User: The target is the SSB domain of single-stranded DNA-binding protein from Pasteurella multocida.

Target sequence: VNKVIIVGNLGNDPEIRTMPNGEAVANISVATSESWIDKNTNERREVTEWHRIVFYRRQAEVAGEYLRKGSKVYVEGRLKTRKWQDQNGQDRYTTEIQGDVLQMLD

Starting minibinder: SKMRRLARIYLGQMYAMMRKQGASPAALAQYNRVRKYVDSPSLTMKRVDDELDDLANLMKDPDFADLYYYVTYELDRAQ

In silico complex, binder last:
Amino acid sequence: VNKVIIVGNLGNDPEIRTMPNGEAVANISVATSESWIDKNTNERREVTEWHRIVFYRRQAEVAGEYLRKGSKVYVEGRLKTRKWQDQNGQDRYTTEIQGDVLQMLD
Amino acid sequence: SKMRRLARIYLGQMYAMMRKQGASPAALAQYNRVRKYVDSPSLTMKRVDDELDDLANLMKDPDFADLYYYVTYELDRAQ
């Protein structure tokens, strides 16, 4: 099973583009945060994870029309890791969520 | 097979882009290998993804890579 469920907030406005085949693509970056009390220092700690999410077609259009920096969303999707080469010819790997469900929460 | 039908459609779109951008002989050979595989009785999503990844690496084109990721997304949902 390859399933991801994310609830979090956009860090920036969606990046919208049209692919050469005419279909819309939206890229969003969503933050999730967890906090706890550190047992050794008794101080509050917080960890934020950033999730790259891509939507296609109608969901991409909806994202571009209604979402902005700070928007709270519920997302279902699957992980996809893509390989690319940087300008030095080195292999780089980016893991993103290919979105299946987008629900606005605010 | 819904995945096979869609694969043929998307291969057509990929070929059109390859022609527009001047694909290398190696890329054209890989395209023909994928096209033949799509019509085979042993079609699987894993193999299609692998073969299309090889094609995208031979094209070395960001727009083609975007199309490759979209195509594999669509085919995976159709299986």

All structures and outcomes here are computed by a model, with nothing measured at the bench.

The first step is Y70F. What does it do?

Reply: Tyr70, on binder helix 4, rests against the target's Met19, Glu23 and Tyr56. The substitution gives a better predicted binder, which becomes the parent. Phe70 keeps those neighbours and adds target Arg57, while binder Arg77 gains a salt bridge to target Asp100. The site probably suits an aromatic ring with no polar hydroxyl to accommodate.

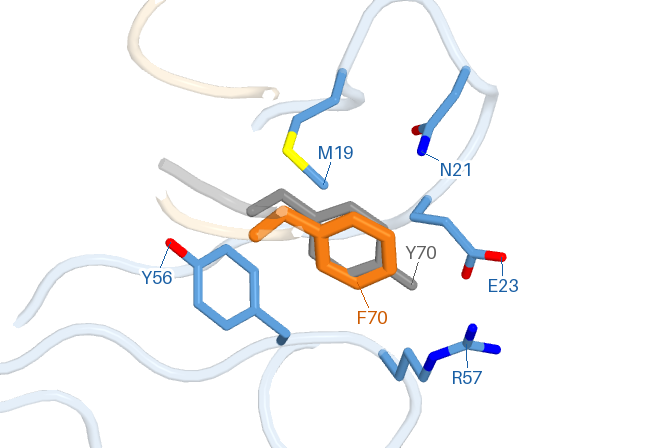
Y70F beside target Met19, Glu23, Tyr56 and Arg57, with the old side chain gray, the new one orange and target residues blue. In every panel, a dashed line is a polar contact in that particular model; the discussion ignores those that don't recur across predictions.

User: What about R77H?

Reply: Arg77, on helix 4, has that salt bridge to target Asp100 and a hydrogen bond to its backbone. The change is predicted to be neutral, so the parent stays. His77 still hydrogen-bonds to Asp100, which may make up for the lost charge pair.

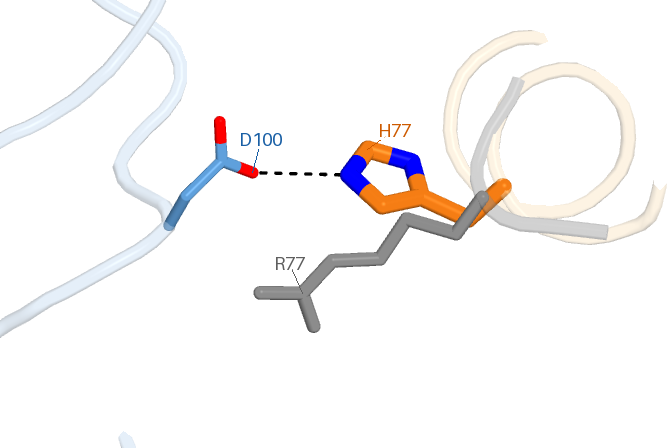
R77H with target Asp100.

User: How does Y68W fare?

Reply: Tyr68, also on helix 4, leans on target Lys80 and hydrogen-bonds to it. The variant matches the parent in silico and is set aside. Trp68 lies against target Arg82 instead, and binder Tyr69 picks up contacts with target Val54, Lys80 and Gln98, apparently an even trade.

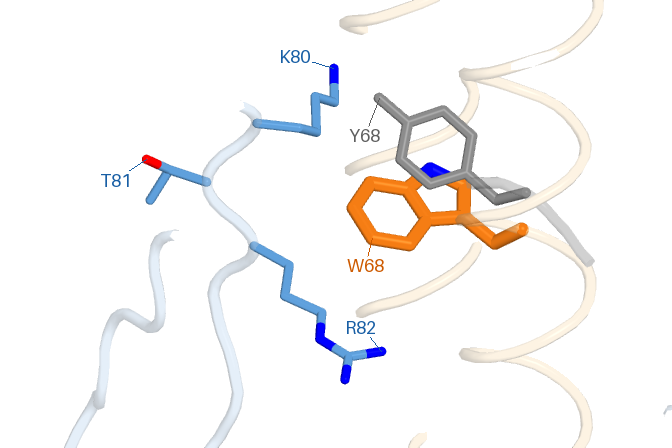
Y68W with target Lys80, Thr81 and Arg82.

User: And K2R, on helix 1?

Reply: Lys2 has no lasting contact with the target. No effect on binding is expected, and the parent is unchanged. Arg2 keeps the positive charge and likewise finds no partner.

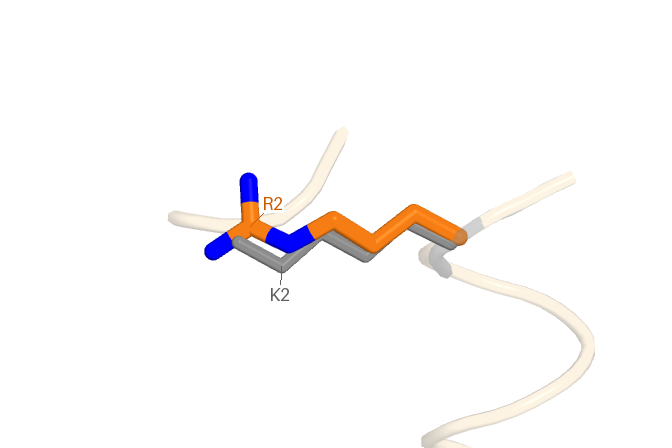
K2R, with the old binder laid onto the new pose and no target residue near enough to draw.

User: What happens with D76Y?

Reply: Asp76, on helix 4, forms a salt bridge with target Arg78. Predicted binding stays about level, so Asp76 remains. Tyr76 lies along Arg78 and hydrogen-bonds to it. New hydrogen bonds to target Gln59 and Gln98 may be offset by lost packing on target Met19 and Asn21.

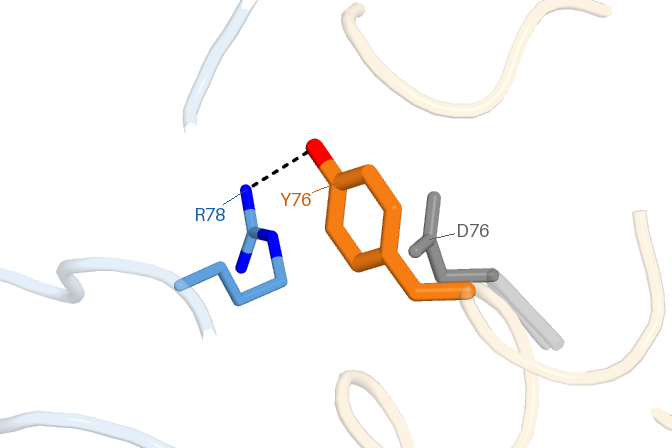
D76Y with target Arg78.

User: What does F70E do?

Reply: The binder's Phe70 sits among target Met19, Glu23, Tyr56 and Arg57. This variant is a far poorer predicted binder and is dropped. It cannot be placed reliably on the target, so its contacts are unknown. Glutamate plausibly fails because it removes the ring's packing surface and brings a negative charge near Glu23.

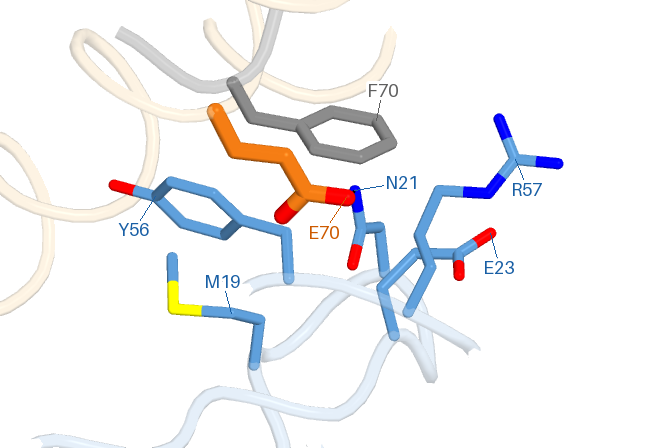
F70E with target Met19, Glu23, Tyr56 and Arg57.

User: How about M17Y?

Reply: Met17, on helix 1, touches Pro20 in a target loop. The variant outperforms the parent in silico by a wide margin and replaces it. Tyr17 also meets Pro20, while binder Leu67 gains packing on that proline and binder Gln13 on target Asn21. Aromatic rings stack well on proline, so tyrosine may seat the whole loop more snugly.

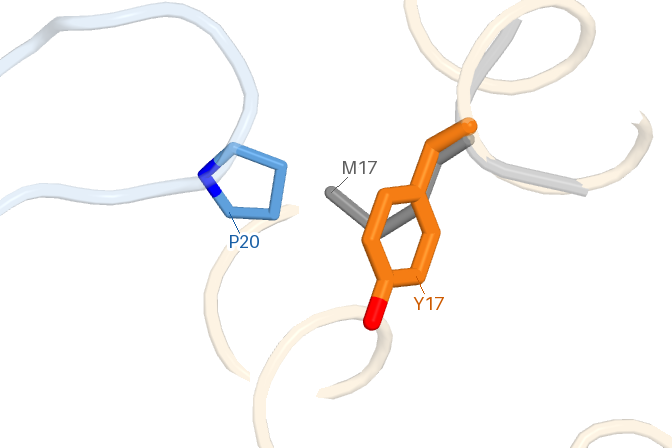
M17Y with target Pro20, the old binder laid onto the new pose.

User: What comes of D53N?

Reply: Asp53, on helix 3, only grazes target Lys83. The substitution is expected to help and is carried forward. Asn53 hydrogen-bonds to the Lys83 backbone, and binder Asn57 settles against target Gln85. A likely reason is that an amide can donate a hydrogen bond to a backbone carbonyl, which a carboxylate cannot.

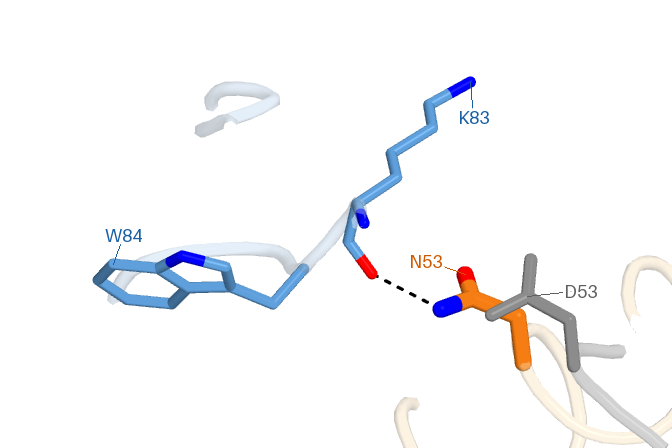
D53N with target Lys83 and Trp84.

User: And R77N on this parent?

Reply: Binder Arg77 now pairs with target Asp100, hydrogen-bonds to target Gln98 and lies against target Arg78 despite their like charges. The predicted result is a tie, so Arg77 stays. Asn77 hydrogen-bonds to Arg78, and binder Tyr73 gains bonds to target Gly99 and Asp100. These, with less repulsion, may balance the lost salt bridge.

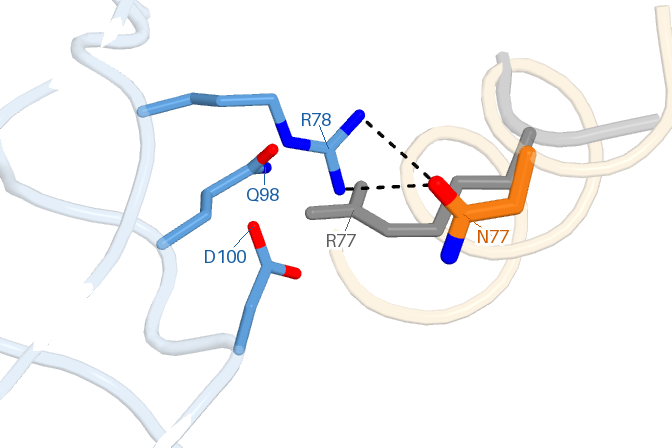
R77N with target Arg78, Gln98 and Asp100.

User: What is the effect of D50N?

Reply: Asp50, on helix 3, has no consistent partner on the target. The step is predicted to be neutral and is not kept. Asn50 has no partner either, which probably explains why removing this charge matters so little.

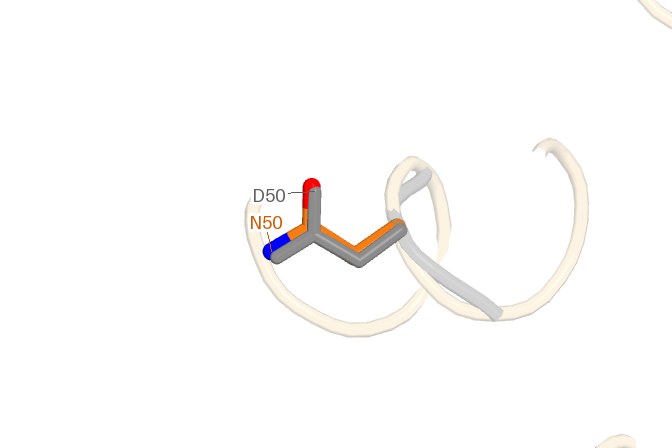
D50N, with no target residue close enough to show.

User: How does D63A compare?

Reply: Asp63, on helix 4, rests against target Pro20. Alanine is expected to hurt, and the parent stands. Ala63 still touches Pro20, but amid other shifts binder Asn53 loses its bond to target Lys83 and binder Phe70 loses touch with target Arg57. Aspartate may help position the binder, though the local contact does not show how.

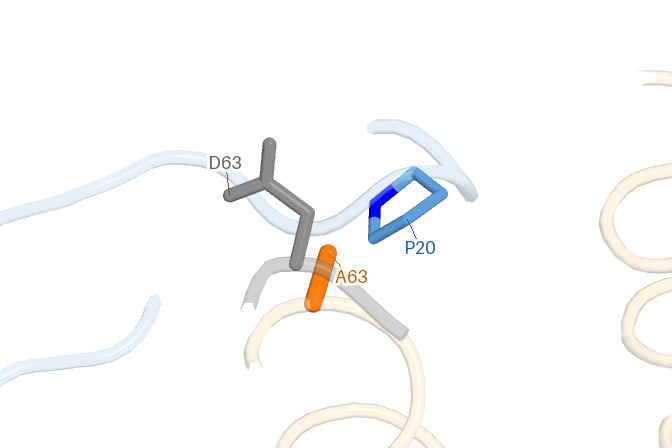
D63A with target Pro20.

User: What about Y69S?

Reply: Tyr69, on helix 4, lies against target Arg82. The variant performs like the parent in silico and is not adopted. Ser69 gives up that packing, but its backbone hydrogen-bonds to target Gln98, and binder Tyr68 bonds to target Lys80. Such adjustments seem to cover for the missing ring.

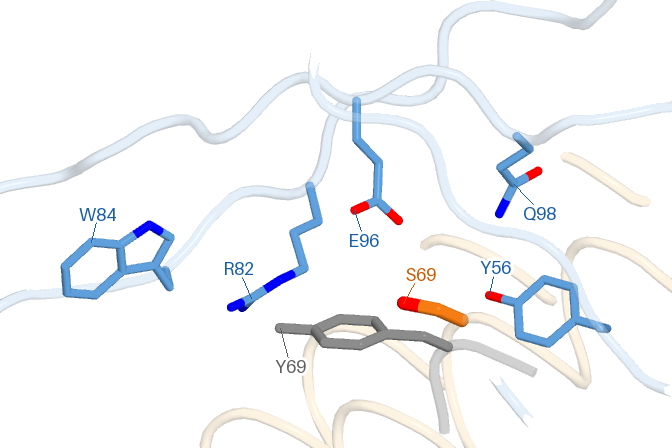
Y69S with target Tyr56, Arg82, Trp84, Glu96 and Gln98.

User: And F70A?

Reply: Binder Phe70 contacts target Met19, Glu23, Tyr56 and Arg57. The substitution is predicted to be strongly deleterious and is discarded. Ala70 reaches only Met19 and Tyr56. Since alanine adds no charge, losing the ring appears sufficient to cause a large setback.

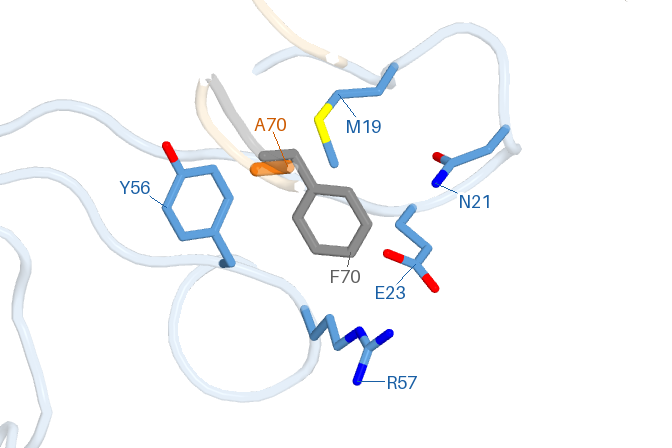
F70A with target Met19, Glu23, Tyr56 and Arg57.

User: Where does Y69D land?

Reply: It again replaces the binder ring that leans on target Arg82. Modelled binding is essentially unchanged, and Tyr69 stays. Asp69 forms a salt bridge with Arg82 and a backbone hydrogen bond to target Gln98, but it also sits near target Glu96. Attraction and repulsion may roughly cancel.

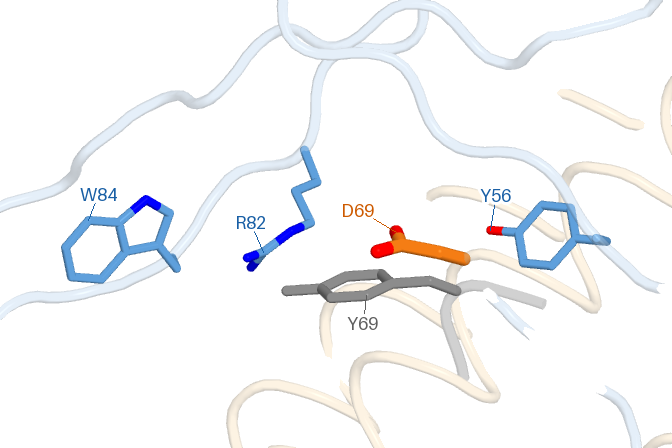
Y69D with target Tyr56, Arg82 and Trp84.

User: What does R77K do?

Reply: Binder Arg77 engages target Arg78, Gln98 and Asp100. The lysine variant slightly underperforms in silico and is left behind. Lys77 holds no stable target contact, and binder Asn53 loses its bond to target Lys83. Positive charge alone seems unable to reproduce the contacts of arginine's broad guanidinium group.

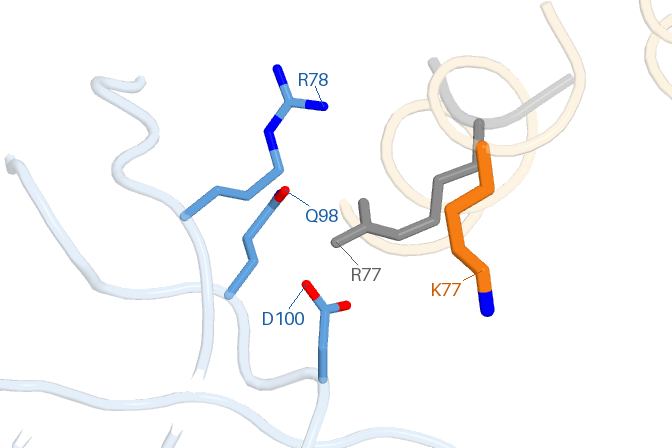
R77K with target Arg78, Gln98 and Asp100.

User: How does Y69N turn out?

Reply: The parent's Tyr69 still rests on target Arg82. Asparagine is expected neither to help nor to hurt, so the parent holds. The backbone of Asn69 hydrogen-bonds to target Tyr56, and binder Tyr68 takes up packing against Arg82. Together with serine and aspartate, this suggests the ring at 69 is dispensable.

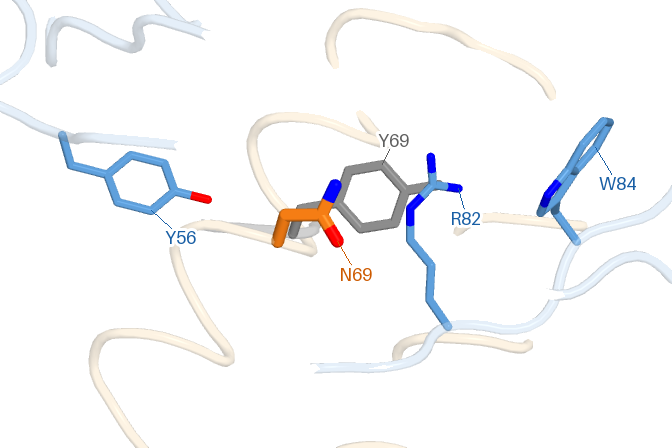
Y69N with target Tyr56, Arg82 and Trp84.

User: What happens with Y73L?

Reply: Tyr73, on helix 4, lies across target Tyr56 and Gln98. Leucine makes a much poorer predicted binder and is rejected. Leu73 keeps only Tyr56, binder Asp49 loses its salt bridge to target Lys80, and binder Arg77 loses its packing on target Arg78 and its bond to Gln98. A shorter, branched side chain probably cannot span this surface.

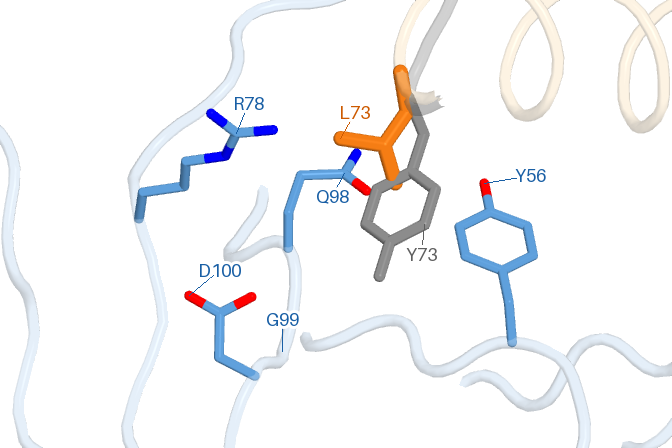
Y73L with target Tyr56, Arg78, Gln98, Gly99 and Asp100.

User: And Y17E?

Reply: Binder Tyr17 sits against target Pro20. The change is predicted to be deleterious, so tyrosine stays. Glu17 still reaches Pro20, and binder Asn53 and Asn57 gain contacts with target Arg82. Methionine, glutamate and tyrosine all touch the proline, so tyrosine's advantage probably lies in its broad, flat face.

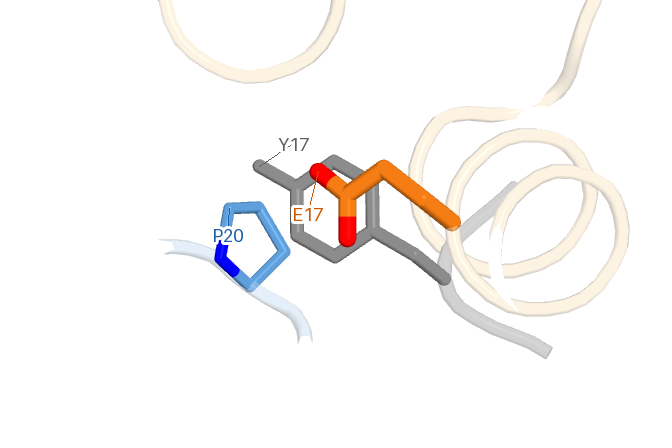
Y17E with target Pro20.

User: How about R77Q?

Reply: Binder Arg77 touches target Arg78 and bonds to target Gln98 and Asp100. The variant underperforms in silico, and the parent is retained. Gln77 hydrogen-bonds to Arg78 just as the tolerated Asn77 does, so that contact does not explain the difference. As with lysine, binder Asn53 loses its bond to target Lys83, which may contribute.

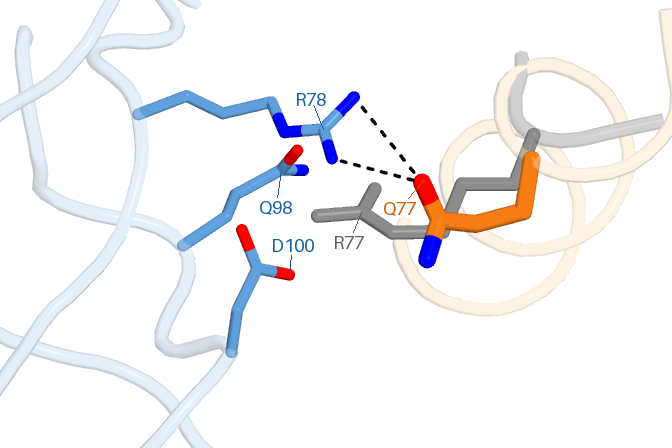
R77Q with target Arg78, Gln98 and Asp100.

User: Which design is best overall?

Reply: It is Y70F+M17Y+D53N, a far better predicted binder than the start, with a confidently modelled interface.

Final sequence: SKMRRLARIYLGQMYAYMRKQGASPAALAQYNRVRKYVDSPSLTMKRVDDELNDLANLMKDPDFADLYYFVTYELDRAQ

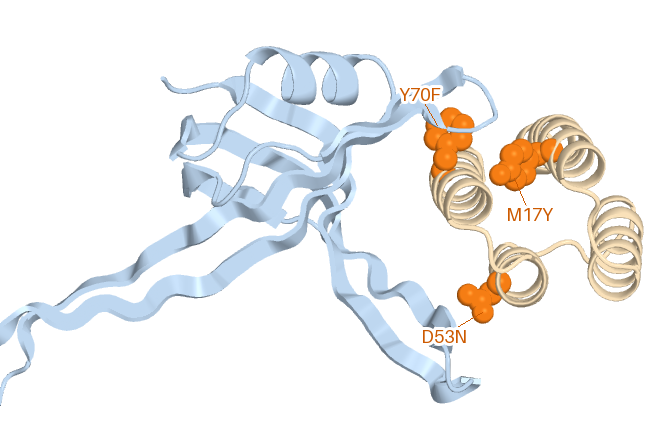
The whole final complex, with the target pale blue, the binder pale orange and side chains that differ from the start as orange spheres.

User: What does this target want from a binder?

Reply: The predictions favor aromatic side chains at binder positions 17, 70 and 73. Tyr17 covers target Pro20, Phe70 fits among target Met19, Glu23, Tyr56 and Arg57, and Tyr73 spans target Tyr56 and Gln98. Every non-aromatic residue tried at these positions is predicted to bind less well, especially at 70 and 73.

Around that core, the predictions favor an amide at binder position 53 to meet the backbone of target Lys83, and aspartate over alanine at 63. Position 77 suits arginine, with histidine and asparagine each matching its own parent. Binder Asp49, Asp66 and Glu74 form modelled salt bridges with target Lys80, Arg17 and Arg57 respectively, though no step tests them directly.

The substitutions tried at binder positions 2, 50, 68, 69 and 76 make little predicted difference, even where they form new contacts. The ones to avoid are those that remove a core ring, put alanine at 63, or place glutamine or, less seriously, lysine at 77.